An antibody Fv against the PTS lactose/cellobiose-specific IIA subunit

This site asks an antibody to grip a largely helical surface where acidic and basic side chains alternate with small nonpolar patches. Burying those patches is generally favorable, but any charged group buried with them needs a partner to replace the water it loses.

The target is the IIA subunit of a lactose/cellobiose-specific phosphotransferase system (PTS): MIKLKNNYLGGFTMAEEILDIEMIAMTLIGQAGETKSLAYQAMNAAKAGKFDEAEEFMKQSTEEMLKAHELQTDLIVREAGGEKIDVGLIMVHSQDHLMTAILFKELAKEFIEVYKRLEQK

The starting Fv: VH: EVQLVESGGGLVKPGGSLRLSCAASGFTFSSYWMHWVRQAPGKGLEWVSSIGGNPDYTYYADSVKGRFTISRDNSGNSLFLQMNSLRVEDTAVYYCARLVRRLTGGWVSFILYNWGQGTLVTVSS VL: QSVLTQTPSASGTPGQRVTISCSGSRSNIGLNPVYWFQQFPGAAPQLLIYRNDKRPSGVPARFSGSKSDTSASLAISGLRSEDEAHYYCAARYDDTLIFVFGGGTKVTVL

Predicted structure:
């Protein structure tokens, strides 16, 4: 029953303690990788004509991307509120992983549509 | 116990000015983003302005930019909204609100959780 | 001139299920979690649902939320007279702390 109180909105310090910059960067790289992997699996399912599986993989890919977006937003919120964010090379690297994952997911979505139209013929 | 108490509302003619205050207690005021949100009579909620823990970081809705100034006194636990060049459409109850951050299950949540009781601003001839 | 479009009103008798819709765009509900606020006459809004479907402590289980693409829904099952209030959806805009709100739904218990 203690865990019910932990989910209530009083858990301010937990968010601050977990979100050091290097850990955020590594987490973003992992989330970007998972976003790409799930989108790639969606495309492969669509290539094999398994469009229900493709849709499910794309939903999972979108979910992982949205987690990354919220984590990225936390950095923006902290900086926009006046916190000095030390941006190292690993953080820069995480941004290129995130941007390429987002682009790949959108392209995968287009390729799935192409495979659908090919199956209809 | 988190408390937010707004004051400074009243009746003012178009073109006039008012200064709203929000007294905060029960938390480390300087650590939190603070917001002004307004509600016109019989209408929905509208975000007005936000300020970071560092008072130099301020943000405004397009509808109030250039006319309203958000500020805070971190040592005095107070949030302010200076409203100039008031218009009839600025008539609303003005709320101050605290943004809460929370990490649960790998998700970060940004929540307007604590609200004051509101203060009424009426702009009328 | 609300950014999010809500059903303006909904009604039901005690015990019925009432559903409220909220429609937005990619830049708000599409990217960001949805929040629901309950507001009684003369009172400030109070958080009812956060992150699409999570209830804060003290909010009864008969309140449930969901999100699909750029739309969200709030359901009240087992409607009670104390549920008569205005309900507002909200979301952040893009990657900012700007909150956009719906115009509100008045729930009436018949």

All structures and outcomes here were computed, and none comes from an experiment. Numbering is sequential along each chain. Binder residues are labelled VH or VL, and unlabelled residues belong to the target.

1. The first mutant, VL N32A, replaced a CDR-L1 asparagine that hydrogen-bonded to His69. Predicted binding was stronger, and the mutation was kept. VL Ala32 only grazed Leu66 and Glu70, but the pose shifted, giving backbone hydrogen bonds from VL Leu31 to His69 and VH Gly105 to Lys67. These may have outweighed the lost bonds.

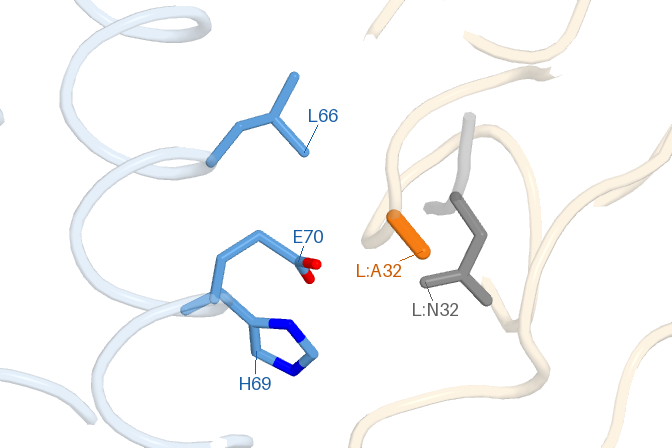
VL N32A with Leu66, His69 and Glu70; old side chains are gray, new ones orange and target residues blue. Dashes in these pictures mark polar contacts in a single prediction; only those that persist from model to model count as bonds in the text.

2. Next came VH I111L + VL I29M + VL A32N. VH Ile111 lay against Phe12, VL Ile29 had no stable contact, and VL Ala32 brushed Leu66 and Glu70. Predicted affinity was much lower. The His69 side-chain bond returned, but VH Tyr59 stopped packing on Ala80 and VH Phe110 left Val77. No single mutation could be blamed.

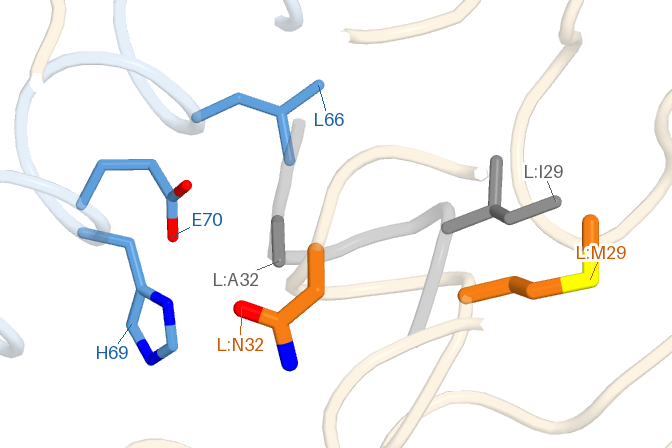
VL A32N and VL I29M with Leu66, His69 and Glu70.

3. In VH G105D + VL K54E + VL F99Y, only the glycine had engaged the target, through its backbone bond to Lys67. The predicted effect was positive, and all three were carried forward. VH Asp105 merely skimmed Lys67 and the other two made no contact, but VL Arg92 gained a hydrogen bond to Thr73. The benefit may have been indirect, and its source was not isolated.

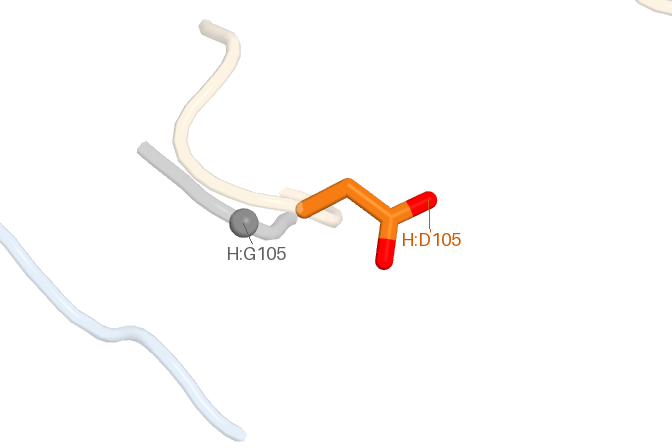
VH G105D, with the old binder overlaid on the new pose.

4. VH L99F + VH L103I + VH F110Y altered CDR-H3, where VH Leu99 touched nothing steadily, VH Leu103 rested on Glu17, and VH Phe110 covered Thr73, Asp74 and Val77. This mutant was expected to be a far weaker binder. VH Tyr110 hydrogen-bonded to Asp74 but gave up Thr73, VH Ile103 lost contact, and VH Tyr59 lost its bond to the Ala80 backbone. One new polar contact apparently could not repay those losses.

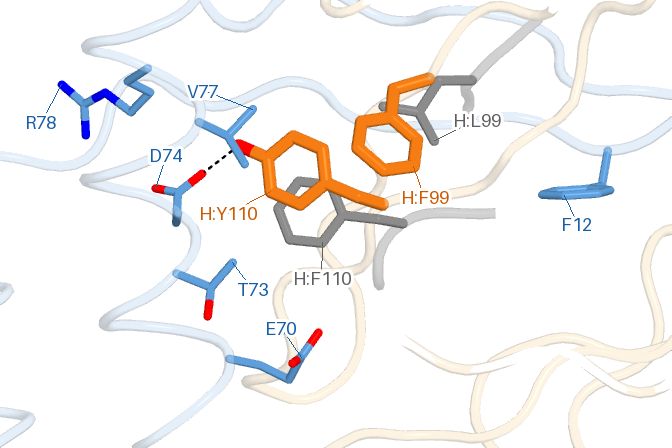
VH F110Y and VH L99F with Phe12, Thr73, Asp74 and Val77.

5. VH R101K + VH F110L + VL D95G changed three contact residues. The arginine bonded to Asp74 and the Glu17 backbone, the phenylalanine covered Thr73, Asp74 and Val77, and the aspartate packed against Thr73 and Ile76. The combination was predicted to be strongly deleterious. Lysine kept the Asp74 salt bridge but not the backbone bond, while leucine and glycine hardly reached the helix. Smaller side chains probably left this face underpacked.

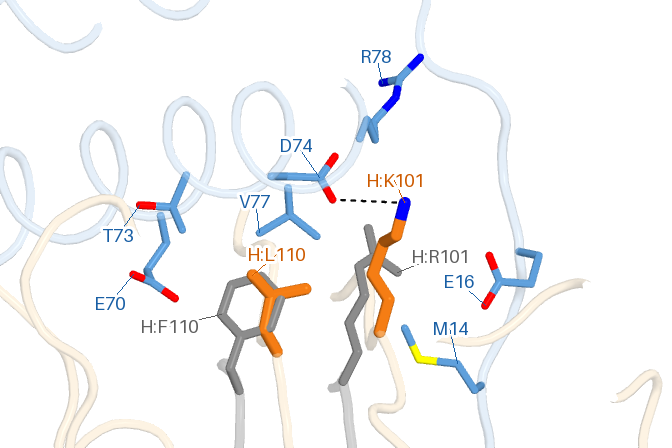
VH R101K and VH F110L with Glu16, Thr73, Asp74 and Val77.

6. VH I111L was tried alone, at a position with no steady contact in the best design so far. It was predicted to be neutral and was not kept. Leucine made no contact either, which likely explained the indifference.

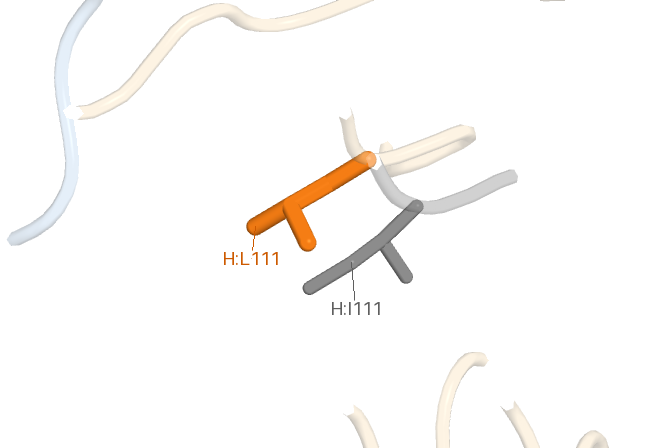
VH I111L, with no target residue close enough to draw.

7. VL A32N alone replaced an alanine that lightly touched Leu66. Predicted binding was much weaker. Asparagine bonded to His69 again, but the pose moved, VL Leu31 stopped packing on His69, and VH Tyr59 stopped packing on Ala80. In this background the bond seemed to come at the expense of packing.

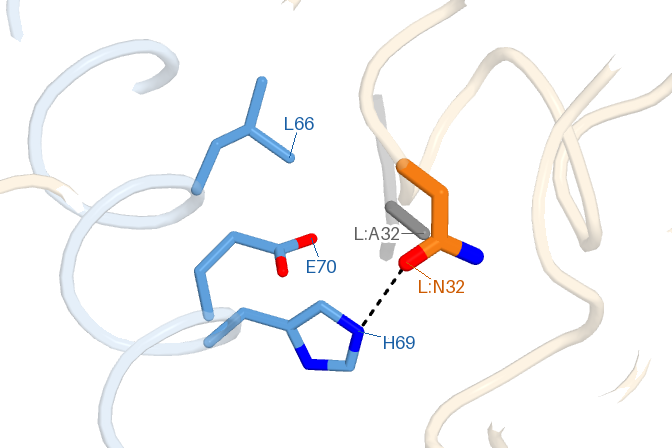
VL A32N with Leu66, His69 and Glu70.

8. VH I111L + VL A32N paired those two mutations, replacing the noncontacting isoleucine and the alanine beside Leu66. The predicted effect was strongly negative. VH Leu111 reached Phe12 and VL Asn32 bonded to His69, yet VL Leu31 again lost its packing there. Given the two single mutants, the asparagine was the likelier cause.

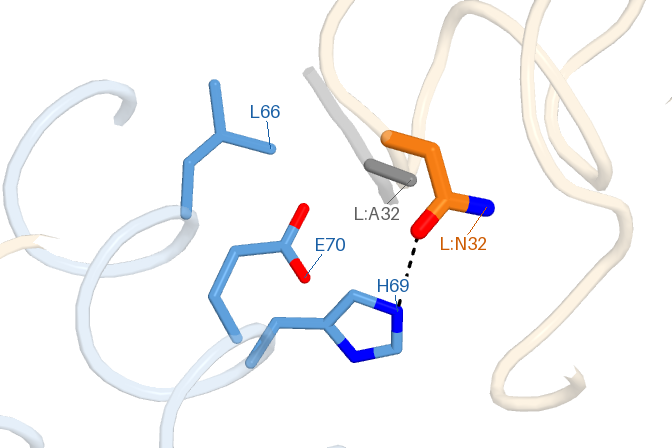
VL A32N from the double mutant, with Leu66, His69 and Glu70.

9. VH S31L + VH G106R replaced a serine with no lasting contact and a glycine that grazed Lys67. Predicted affinity fell. The leucine found no partner, the arginine only brushed Leu19, Met23, Thr27 and Gln31, and VH Trp107 came off Leu66. A bulky cation without a salt bridge may have unsettled the neighboring tryptophan.

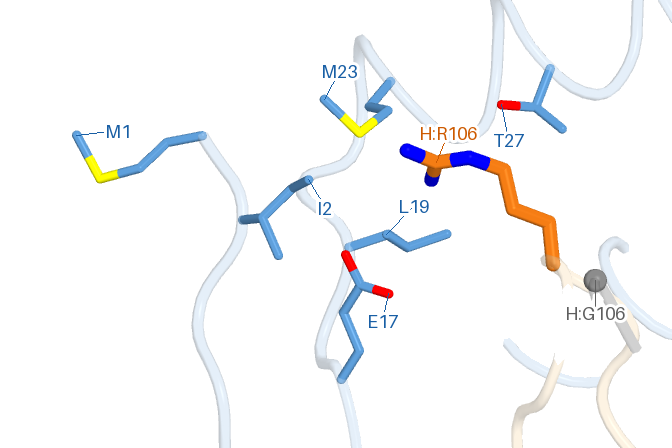
VH G106R with Glu17, Leu19, Met23 and Thr27.

10. VL T96Q changed a CDR-L3 threonine in marginal contact with Thr73. The result was expected to be a much weaker binder. Glutamine made no steady contact, and VH Tyr59 lost its bond to the Ala80 backbone. The local contacts did not explain so large an effect.

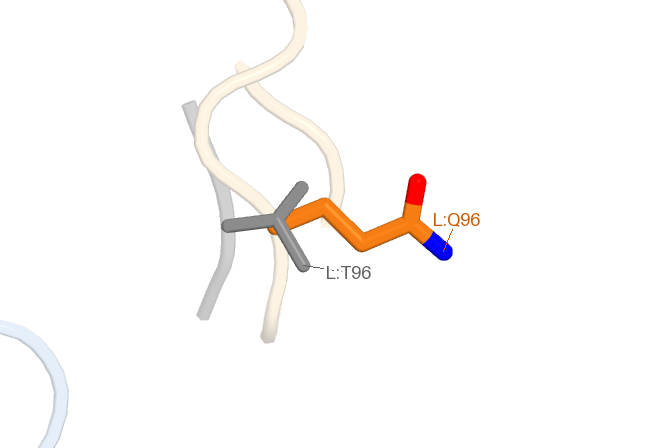
VL T96Q, with no target residue close enough to draw.

11. VL R26K exchanged an arginine that packed on and salt-bridged Glu106, close to the like charge of Lys109. Predicted binding was essentially unchanged, and arginine stayed. Lysine preserved the salt bridge without the packing, suggesting that either cation served here.

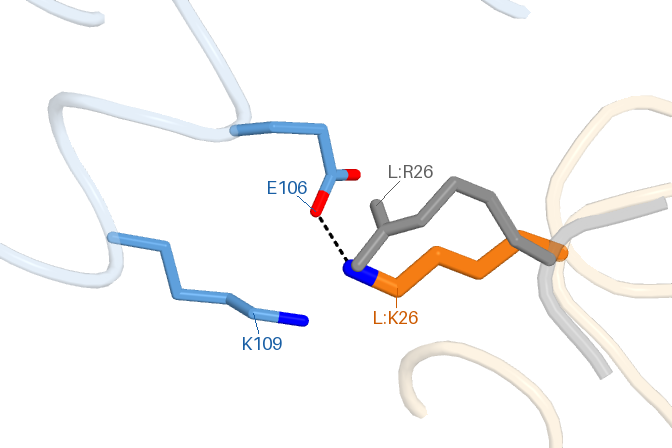
VL R26K with Glu106 and Lys109.

12. VL I29M + VL A32N replaced the noncontacting isoleucine and the alanine that skimmed Leu66. Predicted affinity rose, making this the best design so far. VL Asn32 bonded to His69 while the pose held, VH Asp105 gained a backbone bond to Lys67, and VH Trp107 bonded to Glu70. Only VL Met29 distinguished this from mutant 7, so it perhaps helped CDR-L1 accommodate asparagine, despite making no steady target contact. The same pair had fared poorly in mutant 2, with VH I111L and without mutant 3's changes, so context mattered.

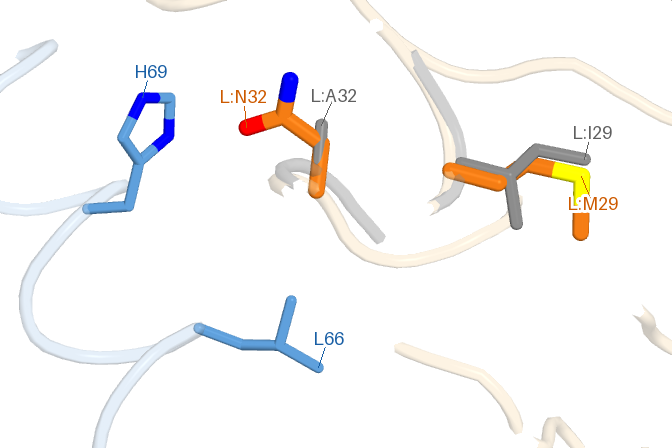
VL A32N and VL I29M with Leu66 and His69.

13. VL L31T replaced a leucine that packed against His69 and Ile102 and bonded to His69 through its backbone. It was predicted to be highly deleterious. Threonine retained the backbone bond but neither packing contact, and the two new VH bonds from mutant 12 disappeared. It was probably too short to fill the space.

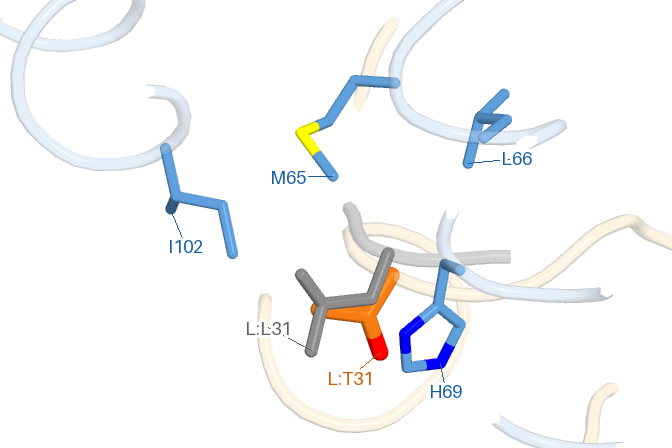
VL L31T with Met65, Leu66, His69 and Ile102.

14. VL L31N put a polar amide in place of the same leucine over His69 and Ile102. Predicted binding dropped sharply. Asparagine packed on His69 but lost Ile102 and the backbone bond, despite gains elsewhere such as a VL Arg26 salt bridge to Glu106. Both substitutions pointed to a need for nonpolar reach toward Ile102.

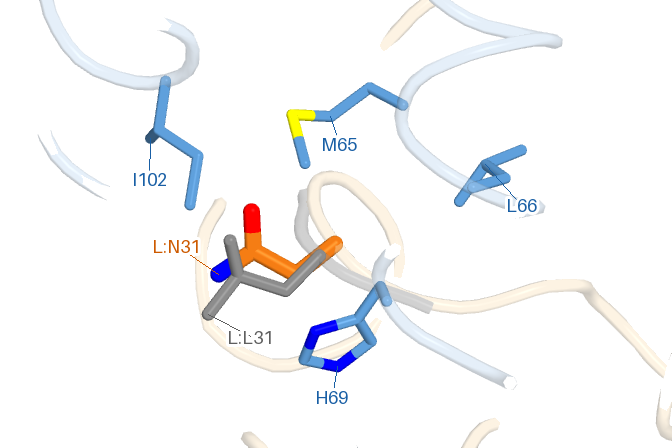
VL L31N with Met65, Leu66, His69 and Ile102.

15. VH Y57W + VL D95G changed a tyrosine lying across Ala80, Gly81 and Gly82, and the aspartate against Thr73 and Ile76. The predicted effect was large and negative. Tryptophan moved toward Glu79 and off both glycines, VH Trp33 and VH Tyr59 lost packing, and VL Gly95 scarcely touched the target. The larger ring may have crowded its neighbors, although the glycine could also have been responsible.

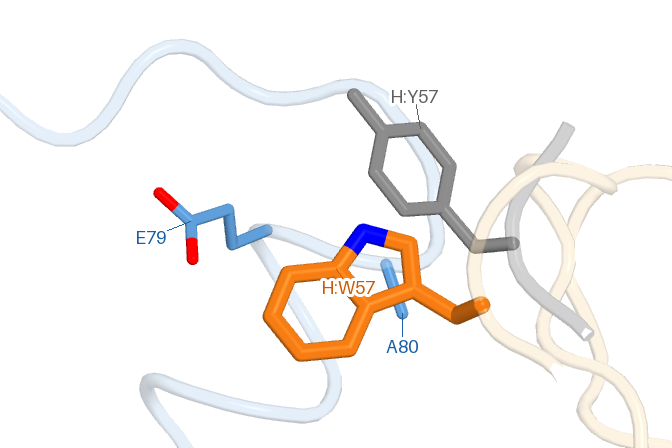
VH Y57W with Glu79 and Ala80, the old binder overlaid on the new pose.

Mutant 12 was the best overall, with a confidently modelled interface and much stronger predicted binding than the start. Its net mutations were VH G105D + VL I29M + VL K54E + VL F99Y.

Final sequence: VH: EVQLVESGGGLVKPGGSLRLSCAASGFTFSSYWMHWVRQAPGKGLEWVSSIGGNPDYTYYADSVKGRFTISRDNSGNSLFLQMNSLRVEDTAVYYCARLVRRLTDGWVSFILYNWGQGTLVTVSS VL: QSVLTQTPSASGTPGQRVTISCSGSRSNMGLNPVYWFQQFPGAAPQLLIYRNDERPSGVPARFSGSKSDTSASLAISGLRSEDEAHYYCAARYDDTLIYVFGGGTKVTVL

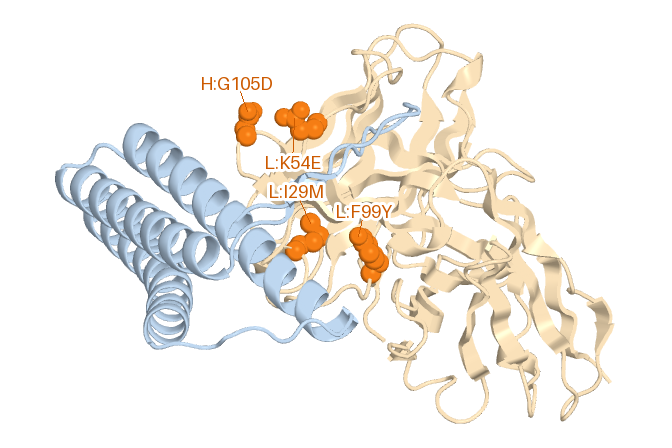
The final complex, with the target pale blue, the binder pale orange and side chains differing from the start as orange spheres.

The predictions favor aromatic coverage along the main helix and its end: VH Trp107 over Glu63 to Glu70, VH Phe110 over Thr73 to Val77, and VH Trp33, Tyr57 and Tyr59 around Ala80. They favor arginines at VH 101 and VL 92 to pair with Asp74 and Glu70, leucine at VL 31 to reach Ile102, and asparagine at VL 32 for His69 when supported by VL Met29 in the final background. VL 26 tolerated lysine and VH 111 tolerated leucine. They argue against short polar residues at VL 31, glutamine at VL 96 and, less certainly, glycine at VL 95 or arginine at VH 106. Above all, they discourage trading established packing for an isolated hydrogen bond.